The target is a TusA family sulfurtransferase from Gammaproteobacteria, and the sequence shown may be a single domain of the protein.

Target sequence: MPSDQSLCVTDLKVDMTLDVTGLRCPMPLLKARQQLRAMPAHALLLVRADDPGARRDIPAWLGQADHELVHFADQDGVYEFFIRVGG

Starting design, a 93-residue minibinder: NRLEQIKLDAFTIMLEVVLEELKKAGESFSKKDQDIFSFYFSKAKRKLKKVSSEKEVRRIMLSIMEELIIRIAKYRGFSYKEMRRKFYKKLNQ

The site begins with a target loop, Gly22 to Pro26, and continues along a helix that presents nonpolar Met27, Leu29 and Leu30 beside polar Lys31, Arg33, Gln34 and Arg37. Helical residues Trp61 and Gln64 complete it. The binder lays its first helix along the target's helical stretch, while its second helix meets the loop and Met27.

All structures and binding effects described here are computed, not measured. Each step makes substitutions in the binder and is compared with the running best, initially the starting design.

## Step 1: positions 9 and 12

Asp9→Ser + Thr12→Ser is predicted to weaken binding greatly. Both residues sit on the first helix and engage target Arg33. Ser9 gives up the aspartate's salt bridge. Ser12 keeps a hydrogen bond but, lacking threonine's methyl group, no longer nestles against target Arg33 and Gln34. Binder Leu15 also loses touch with target Lys31. Either substitution could be responsible, and neither is kept.

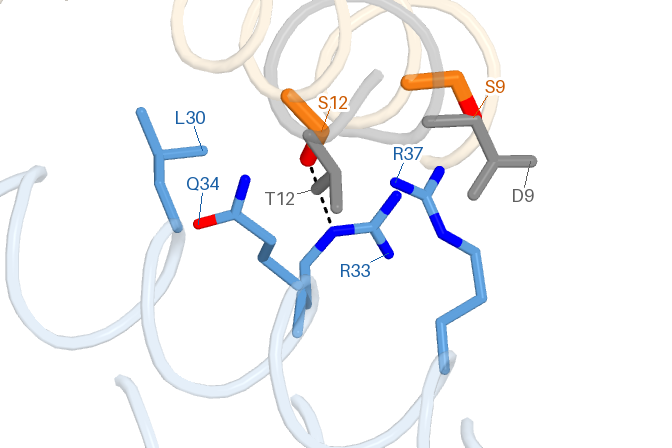
Asp9→Ser and Thr12→Ser near target Leu30, Arg33, Gln34 and Arg37, with old side chains gray, new ones orange and target residues blue. Here and below, any dashes link polar atoms that lie close in one sampled model; the discussion ignores those that don't recur across predictions.

## Step 2: position 38

Ser38→Ala leaves predicted binding about the same. Either side chain at this second-helix position only grazes target Cys25 and Pro26, so the hydroxyl appears to add little. The running best retains serine.

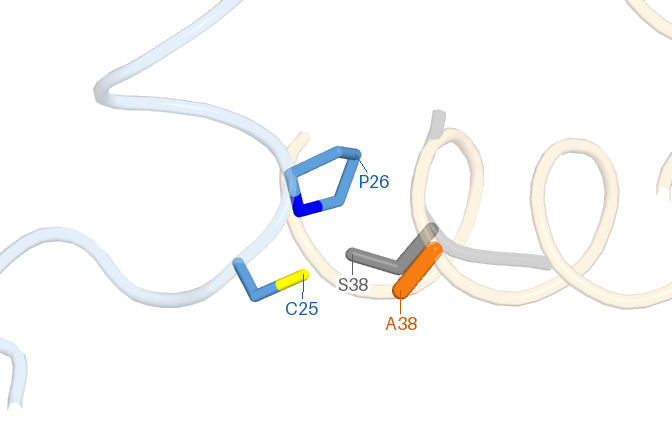
Ser38→Ala beside target Cys25 and Pro26.

## Step 3: position 13

With Ile13→Val, the prediction hardly moves. This first-helix residue makes only glancing contact with target Arg37 before and after, which probably explains why shortening it matters so little. Isoleucine stays.

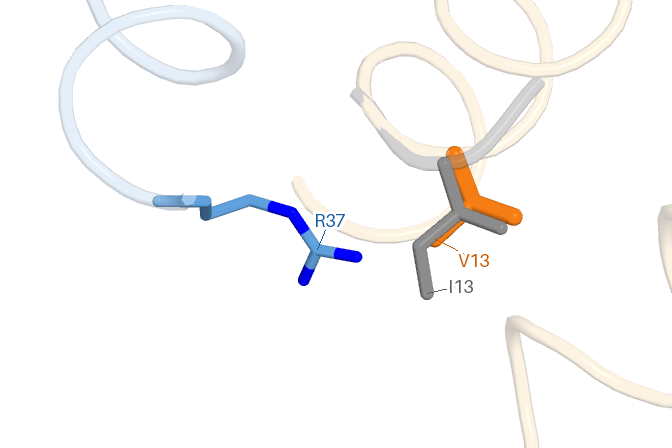
Ile13→Val next to target Arg37.

## Step 4: positions 34 and 37

Gln34→Arg + Phe37→Trp comes out far behind in the prediction. On the second helix, binder Gln34 had rested against target Leu23 and Met27 and hydrogen-bonded to the backbone of target Arg24, while binder Phe37 covered Met27. The variant cannot be placed on the target with confidence, so its contacts are unknown. Two larger side chains may simply not fit here. The pair is discarded.

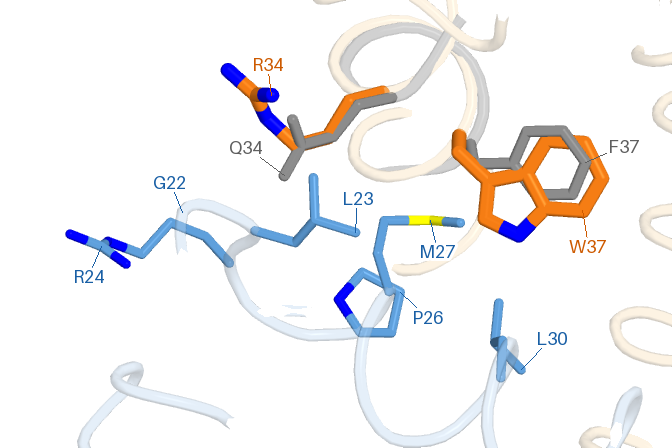
Gln34→Arg and Phe37→Trp, with the variant laid onto the earlier design's pose, near target Leu23, Arg24, Pro26, Met27 and Leu30.

## Step 5: positions 16 and 29

Glu16→Ser + Phe29→Tyr is strongly disfavored by the calculation. On the first helix, Ser16 hydrogen-bonds to target Gln34 but forfeits the glutamate's salt bridge to target Arg37, which pairs with binder Asp9 instead. In the binder's loop, Tyr29 keeps the contact with target Met27 and adds target Leu23. The missing charge or a poorly accommodated hydroxyl could outweigh these gains. Neither substitution goes forward.

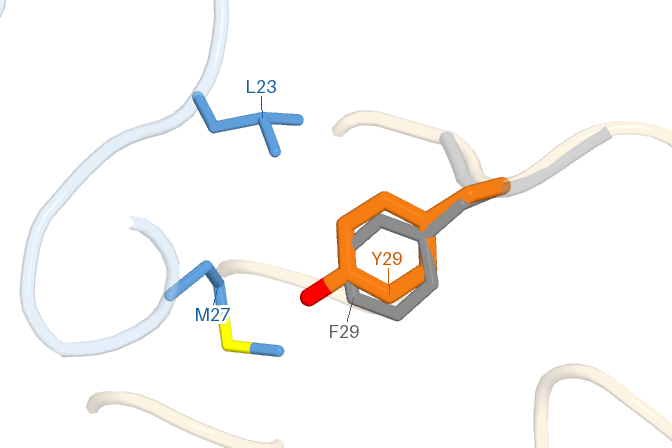
Phe29→Tyr beside target Leu23 and Met27, with the old binder laid onto the new pose.

## Step 6: positions 1 and 8

For Asn1→Ala + Leu8→Phe, predicted binding is much weaker. The binder's first residue loses its backbone hydrogen bond to target Gln64. On the first helix, Phe8 still meets target Leu29 and keeps a backbone hydrogen bond to target Arg33, but loses leucine's snug fit against that arginine.

Binder Gln5 now reaches target Trp61 and binder Phe41 reaches target Cys25, while binder Thr12 leaves target Gln34. The ring may be nudging the helix out of place, though its effect is not isolated. Both are dropped.

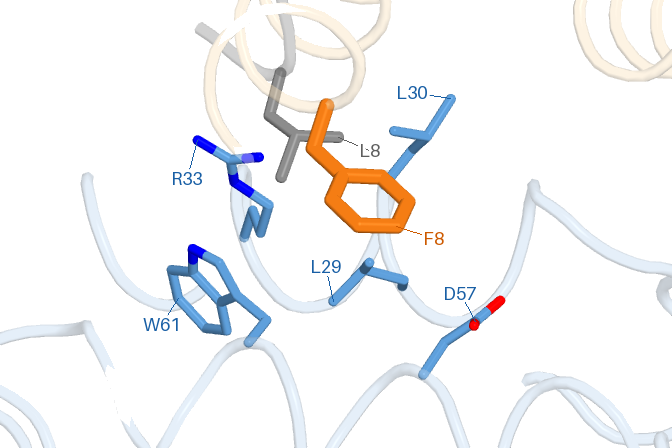
Leu8→Phe among target Leu29, Leu30, Arg33, Asp57 and Trp61.

## Step 7: position 19

Leu19→Glu is predicted to strengthen binding. The leucine, on the first helix, only brushed target Lys31 and Gln34. Glutamate forms a salt bridge with the former and a hydrogen bond with the latter, although binder Thr12 eases away from target Arg33. A polar side chain apparently makes better use of these polar neighbors. This variant becomes the running best.

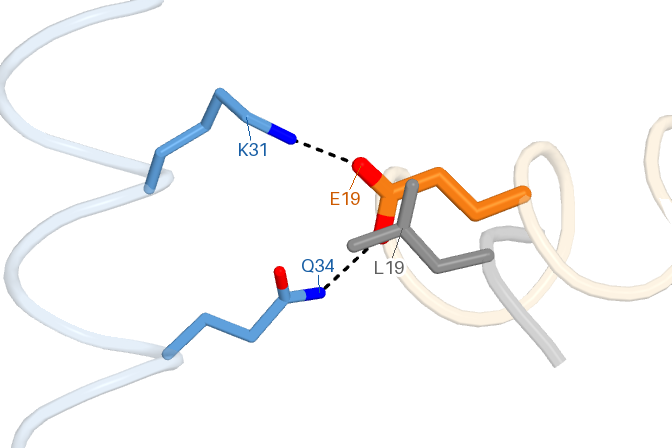
Leu19→Glu facing target Lys31 and Gln34.

## Step 8: positions 5 and 31

Gln5→Glu + Lys31→Glu comes out ahead in the prediction. On the first helix, Glu5 turns a hydrogen bond with target Arg33 into a salt bridge and also hydrogen-bonds to target Trp61. On the second helix, binder Lys31 had held a positive charge close to target Arg24, and Glu31 replaces that likely repulsion with a salt bridge.

A hydrogen bond from binder Ser38 to the backbone of target Cys25, present in the previous running best, disappears. Both substitutions suit the site's positive charge, but their shares of the gain cannot be separated. They are carried forward together.

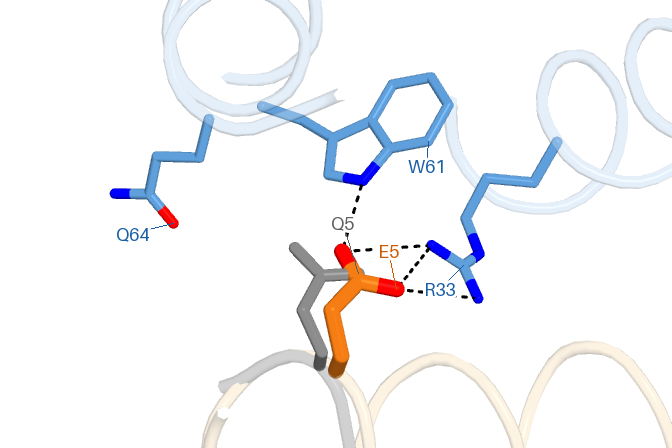
Gln5→Glu with target Arg33, Trp61 and Gln64.

## Step 9: positions 9 and 15

The calculation disfavors Asp9→Asn + Leu15→Phe. Neutral Asn9 loses the salt bridge to target Arg33. Leu15, midway along the first helix, had fitted against target Met27, Leu30, Lys31 and Gln34, whereas the flat ring reaches only Met27 and Lys31. Binder Thr12 also slips off target Gln34. Lost charge and poorer shape are both plausible causes, and the running best is unchanged.

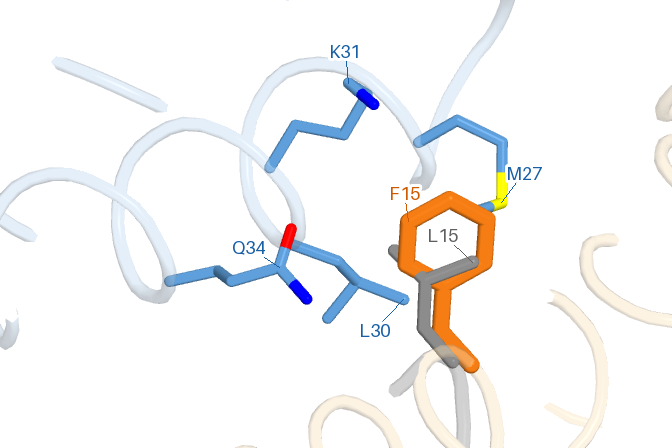
Leu15→Phe against target Met27, Leu30, Lys31 and Gln34.

## Step 10: positions 15 and 31

Predicted binding is weaker with Leu15→Glu + Glu31→Gln. Glu15 gains a salt bridge to target Lys31 but lets go of target Leu30 and Gln34. Binder Gln31 cannot sustain the salt bridge to target Arg24. Binder Glu19 loses its hydrogen bond to target Gln34, while binder Ser38 regains its bond to the target backbone. A charge may be unwelcome on the partly nonpolar surface under position 15, but the loss at Arg24 could also explain the result. Neither is adopted.

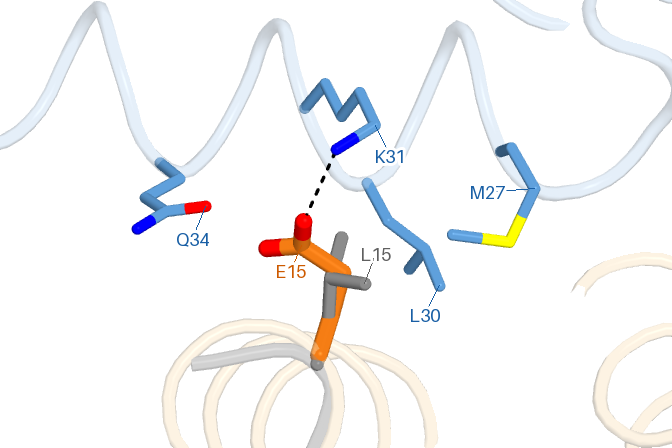
Leu15→Glu near target Met27, Leu30, Lys31 and Gln34.

## Step 11: position 29

Phe29→His makes no appreciable difference to predicted binding. The smaller, more polar ring still lies against target Met27, and binder Glu31 adds a backbone hydrogen bond to target Arg24. This loop position seems not to need phenylalanine specifically, though the running best keeps it.

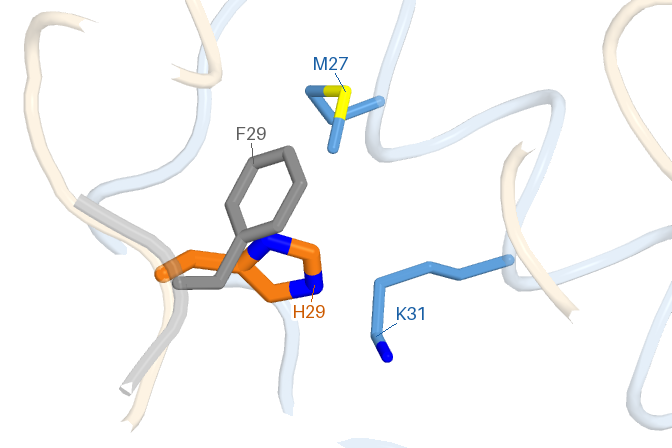
Phe29→His with target Met27 and Lys31.

## Step 12: positions 19 and 68

Glu19→Gln + Leu68→Gln comes out roughly level in the prediction. Gln19 loses the salt bridge to target Lys31 but preserves the hydrogen bond to target Gln34. Position 68, on the third helix, has no lasting contact with the target in either form. Binder Ser38 recovers its bond to the backbone of target Cys25, and binder Glu16 draws away from target Gln34.

The hydrogen bond may therefore matter more than the charge at position 19, unless the other changes mask a loss. The pair is not taken up.

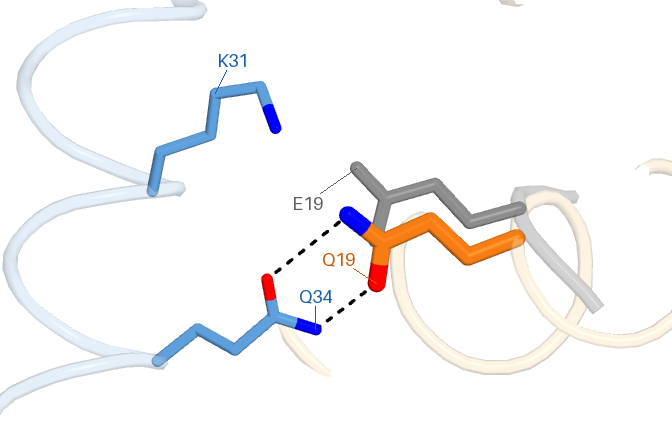
Glu19→Gln beside target Lys31 and Gln34.

## Step 13: positions 35 and 37

Asp35→Tyr + Phe37→Tyr is predicted to weaken binding by a wide margin. On the second helix, Asp35 had formed a salt bridge with target Arg24, whereas Tyr35 finds no stable partner on the target. Tyr37 still covers target Met27 and Leu30, but brings a hydroxyl to a nonpolar patch. Either could be costly, despite the return of binder Ser38's hydrogen bond to the target backbone. Both are set aside.

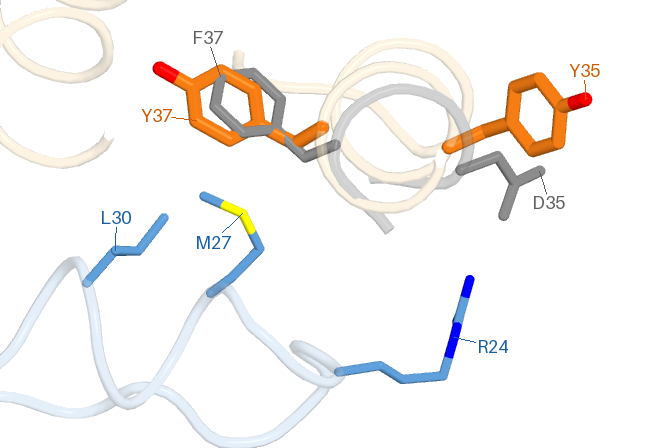
Asp35→Tyr and Phe37→Tyr with target Arg24, Met27 and Leu30.

## Step 14: positions 2 and 15

Arg2→Ile + Leu15→Ile falls behind in the prediction. Position 2, at the start of the first helix, stays clear of the target. Ile15 holds target Met27 and Leu30 but misses target Lys31 and Gln34. Binder Glu16 also loses its salt bridge to target Arg37, and binder Phe37 parts from target Leu30. Isoleucine's branching close to the backbone may spoil the fit, although an indirect effect from position 2 remains possible. Neither is kept.

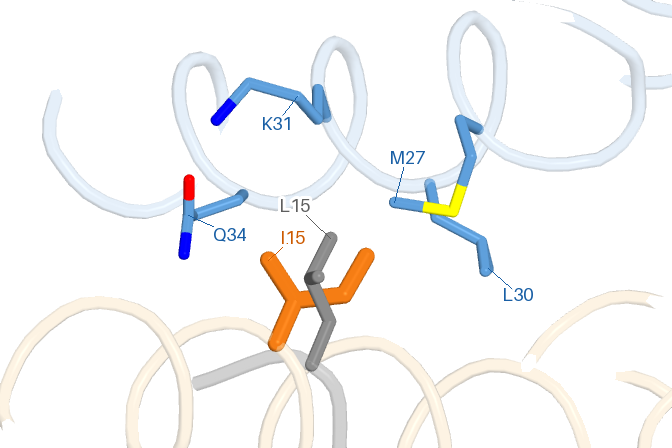
Leu15→Ile among target Met27, Leu30, Lys31 and Gln34.

## Step 15: position 11

Phe11→Tyr makes predicted binding much weaker. Both rings on the first helix rest against target Leu30, so the contacts do not explain the drop. One possibility is that the added hydroxyl is buried without a hydrogen-bonding partner. Phenylalanine remains.

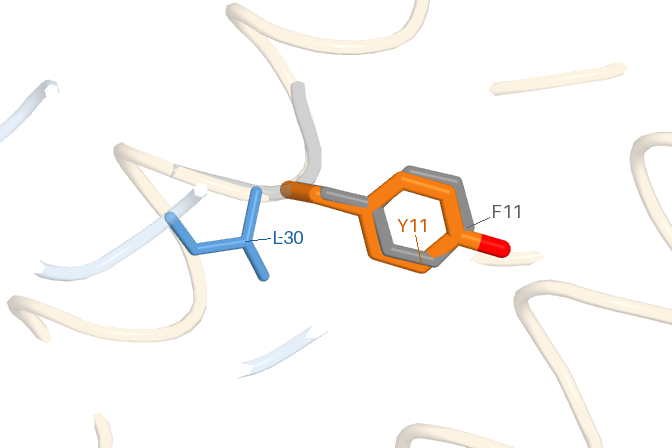
Phe11→Tyr against target Leu30.

## Step 16: position 34

Gln34→Lys is heavily disfavored by the calculation. Lysine still touches target Leu23 but loses target Met27 and the hydrogen bond to the backbone of target Arg24. Farther off, binder Glu16 separates from target Arg37, and binder Phe37 from target Leu30. The neutral amide appears to seat the second helix against the target loop, where a positive charge near Arg24 may be repelled. That would also fit the arginine variant in step 4. Glutamine is retained.

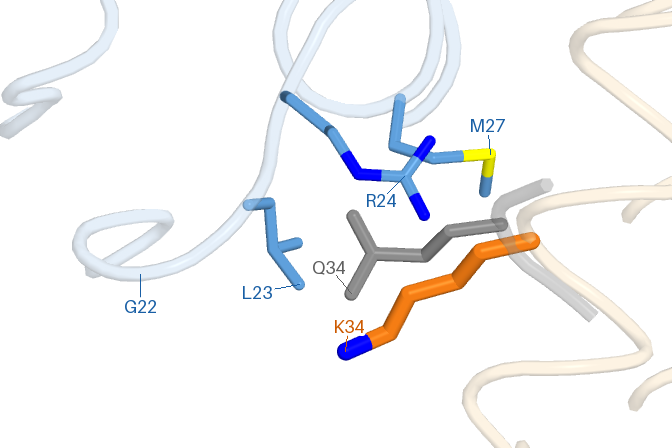
Gln34→Lys near target Gly22, Leu23, Arg24 and Met27.

## Step 17: positions 5 and 16

Glu5→Tyr + Glu16→Ile is predicted to weaken binding. Tyr5 leans on target Trp61 and Gln64 and hydrogen-bonds to the backbone of target Gln64 and Ala65, but abandons the salt bridge to target Arg33. Ile16 still touches target Gln34 but cannot pair with target Arg37. Binder Thr12 settles back against Arg33. The new contacts seem not to repay the lost charge pairing, and neither substitution goes forward.

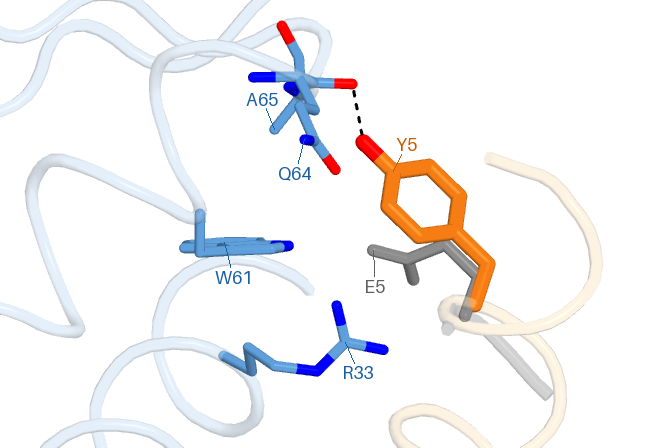
Glu5→Tyr with target Arg33, Trp61, Gln64 and Ala65.

## Step 18: position 38

Ser38→Ala, now made in the current running best, leaves the prediction essentially unchanged. As in step 2, both side chains merely skim target Cys25 and Pro26. The serine's hydrogen bond comes and goes among variants and appears dispensable. Serine stays in place.

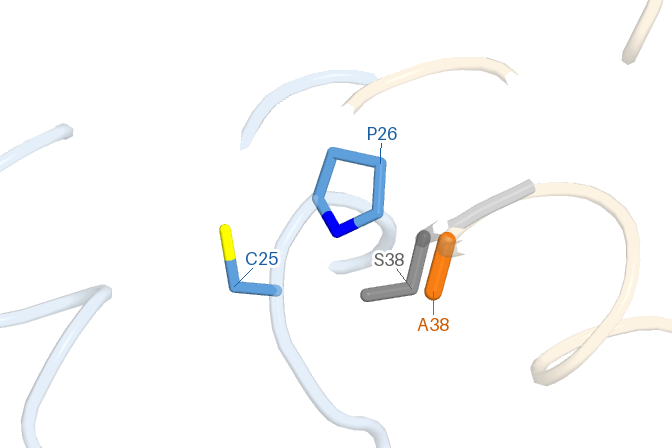
Ser38→Ala next to target Cys25 and Pro26.

## Step 19: position 16

Glu16→Asp is favored by the calculation. The shorter acid preserves the salt bridge to target Arg37 and turns a simple contact with target Gln34 into a hydrogen bond. Its length seems to let it serve both partners, which neither serine nor isoleucine did. The substitution joins the running best.

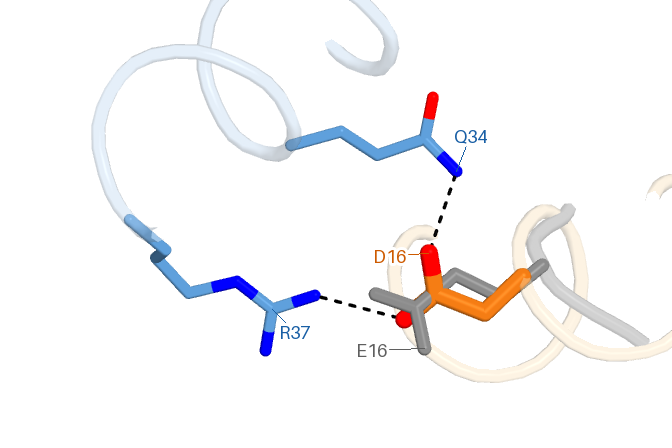
Glu16→Asp with target Gln34 and Arg37.

## The resulting design

The best design overall carries Gln5→Glu + Glu16→Asp + Leu19→Glu + Lys31→Glu. Its predicted binding is much stronger than that of the starting design, and its interface is modelled with confidence.

Final sequence: NRLEEIKLDAFTIMLDVVEEELKKAGESFSEKDQDIFSFYFSKAKRKLKKVSSEKEVRRIMLSIMEELIIRIAKYRGFSYKEMRRKFYKKLNQ

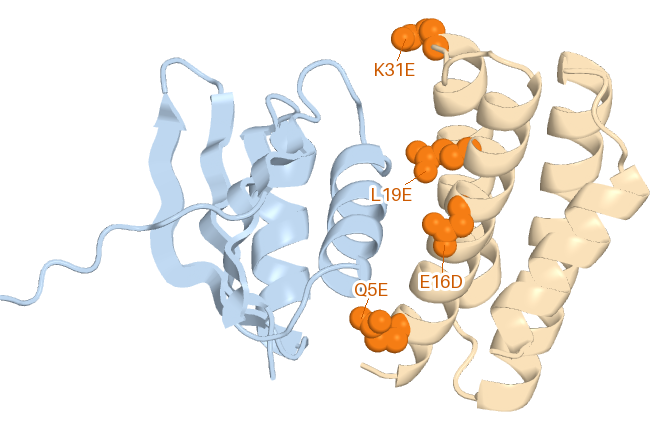
The whole final complex, with the target pale blue, the binder pale orange and the side chains that differ from the start as orange spheres.

## What this target wants

The predictions favor a close-fitting nonpolar center bordered by acidic side chains. In the center, binder Leu8, Phe11, Leu15, Phe29 and Phe37 cover target Met27, Leu29 and Leu30, while binder Phe41 meets target Pro26. The clearest single-substitution evidence supports phenylalanine over tyrosine at binder position 11, and glutamine over lysine at position 34, where the amide bonds to the target loop's backbone. Leucine at 8 and 15, threonine at 12 and phenylalanine at 37 also look worth keeping, though their replacements were tested only in pairs.

Around this center, binder Glu5 and Asp9 pair with target Arg33, binder Glu31 and Asp35 with target Arg24, and binder Asp16 with target Arg37. The support for the acids at 5, 9, 31 and 35 also comes from paired substitutions. Positions 16 and 19 do best when they hydrogen-bond to target Gln34, with aspartate favored at 16 and either glutamate or, apparently, glutamine at 19. Valine at 13, histidine at 29 and alanine at 38 are tolerated without gain.

The calculations argue against positive charge near target Arg24, bulkier rings or added hydroxyls in the nonpolar center, and removal of the acids that face the target's arginines.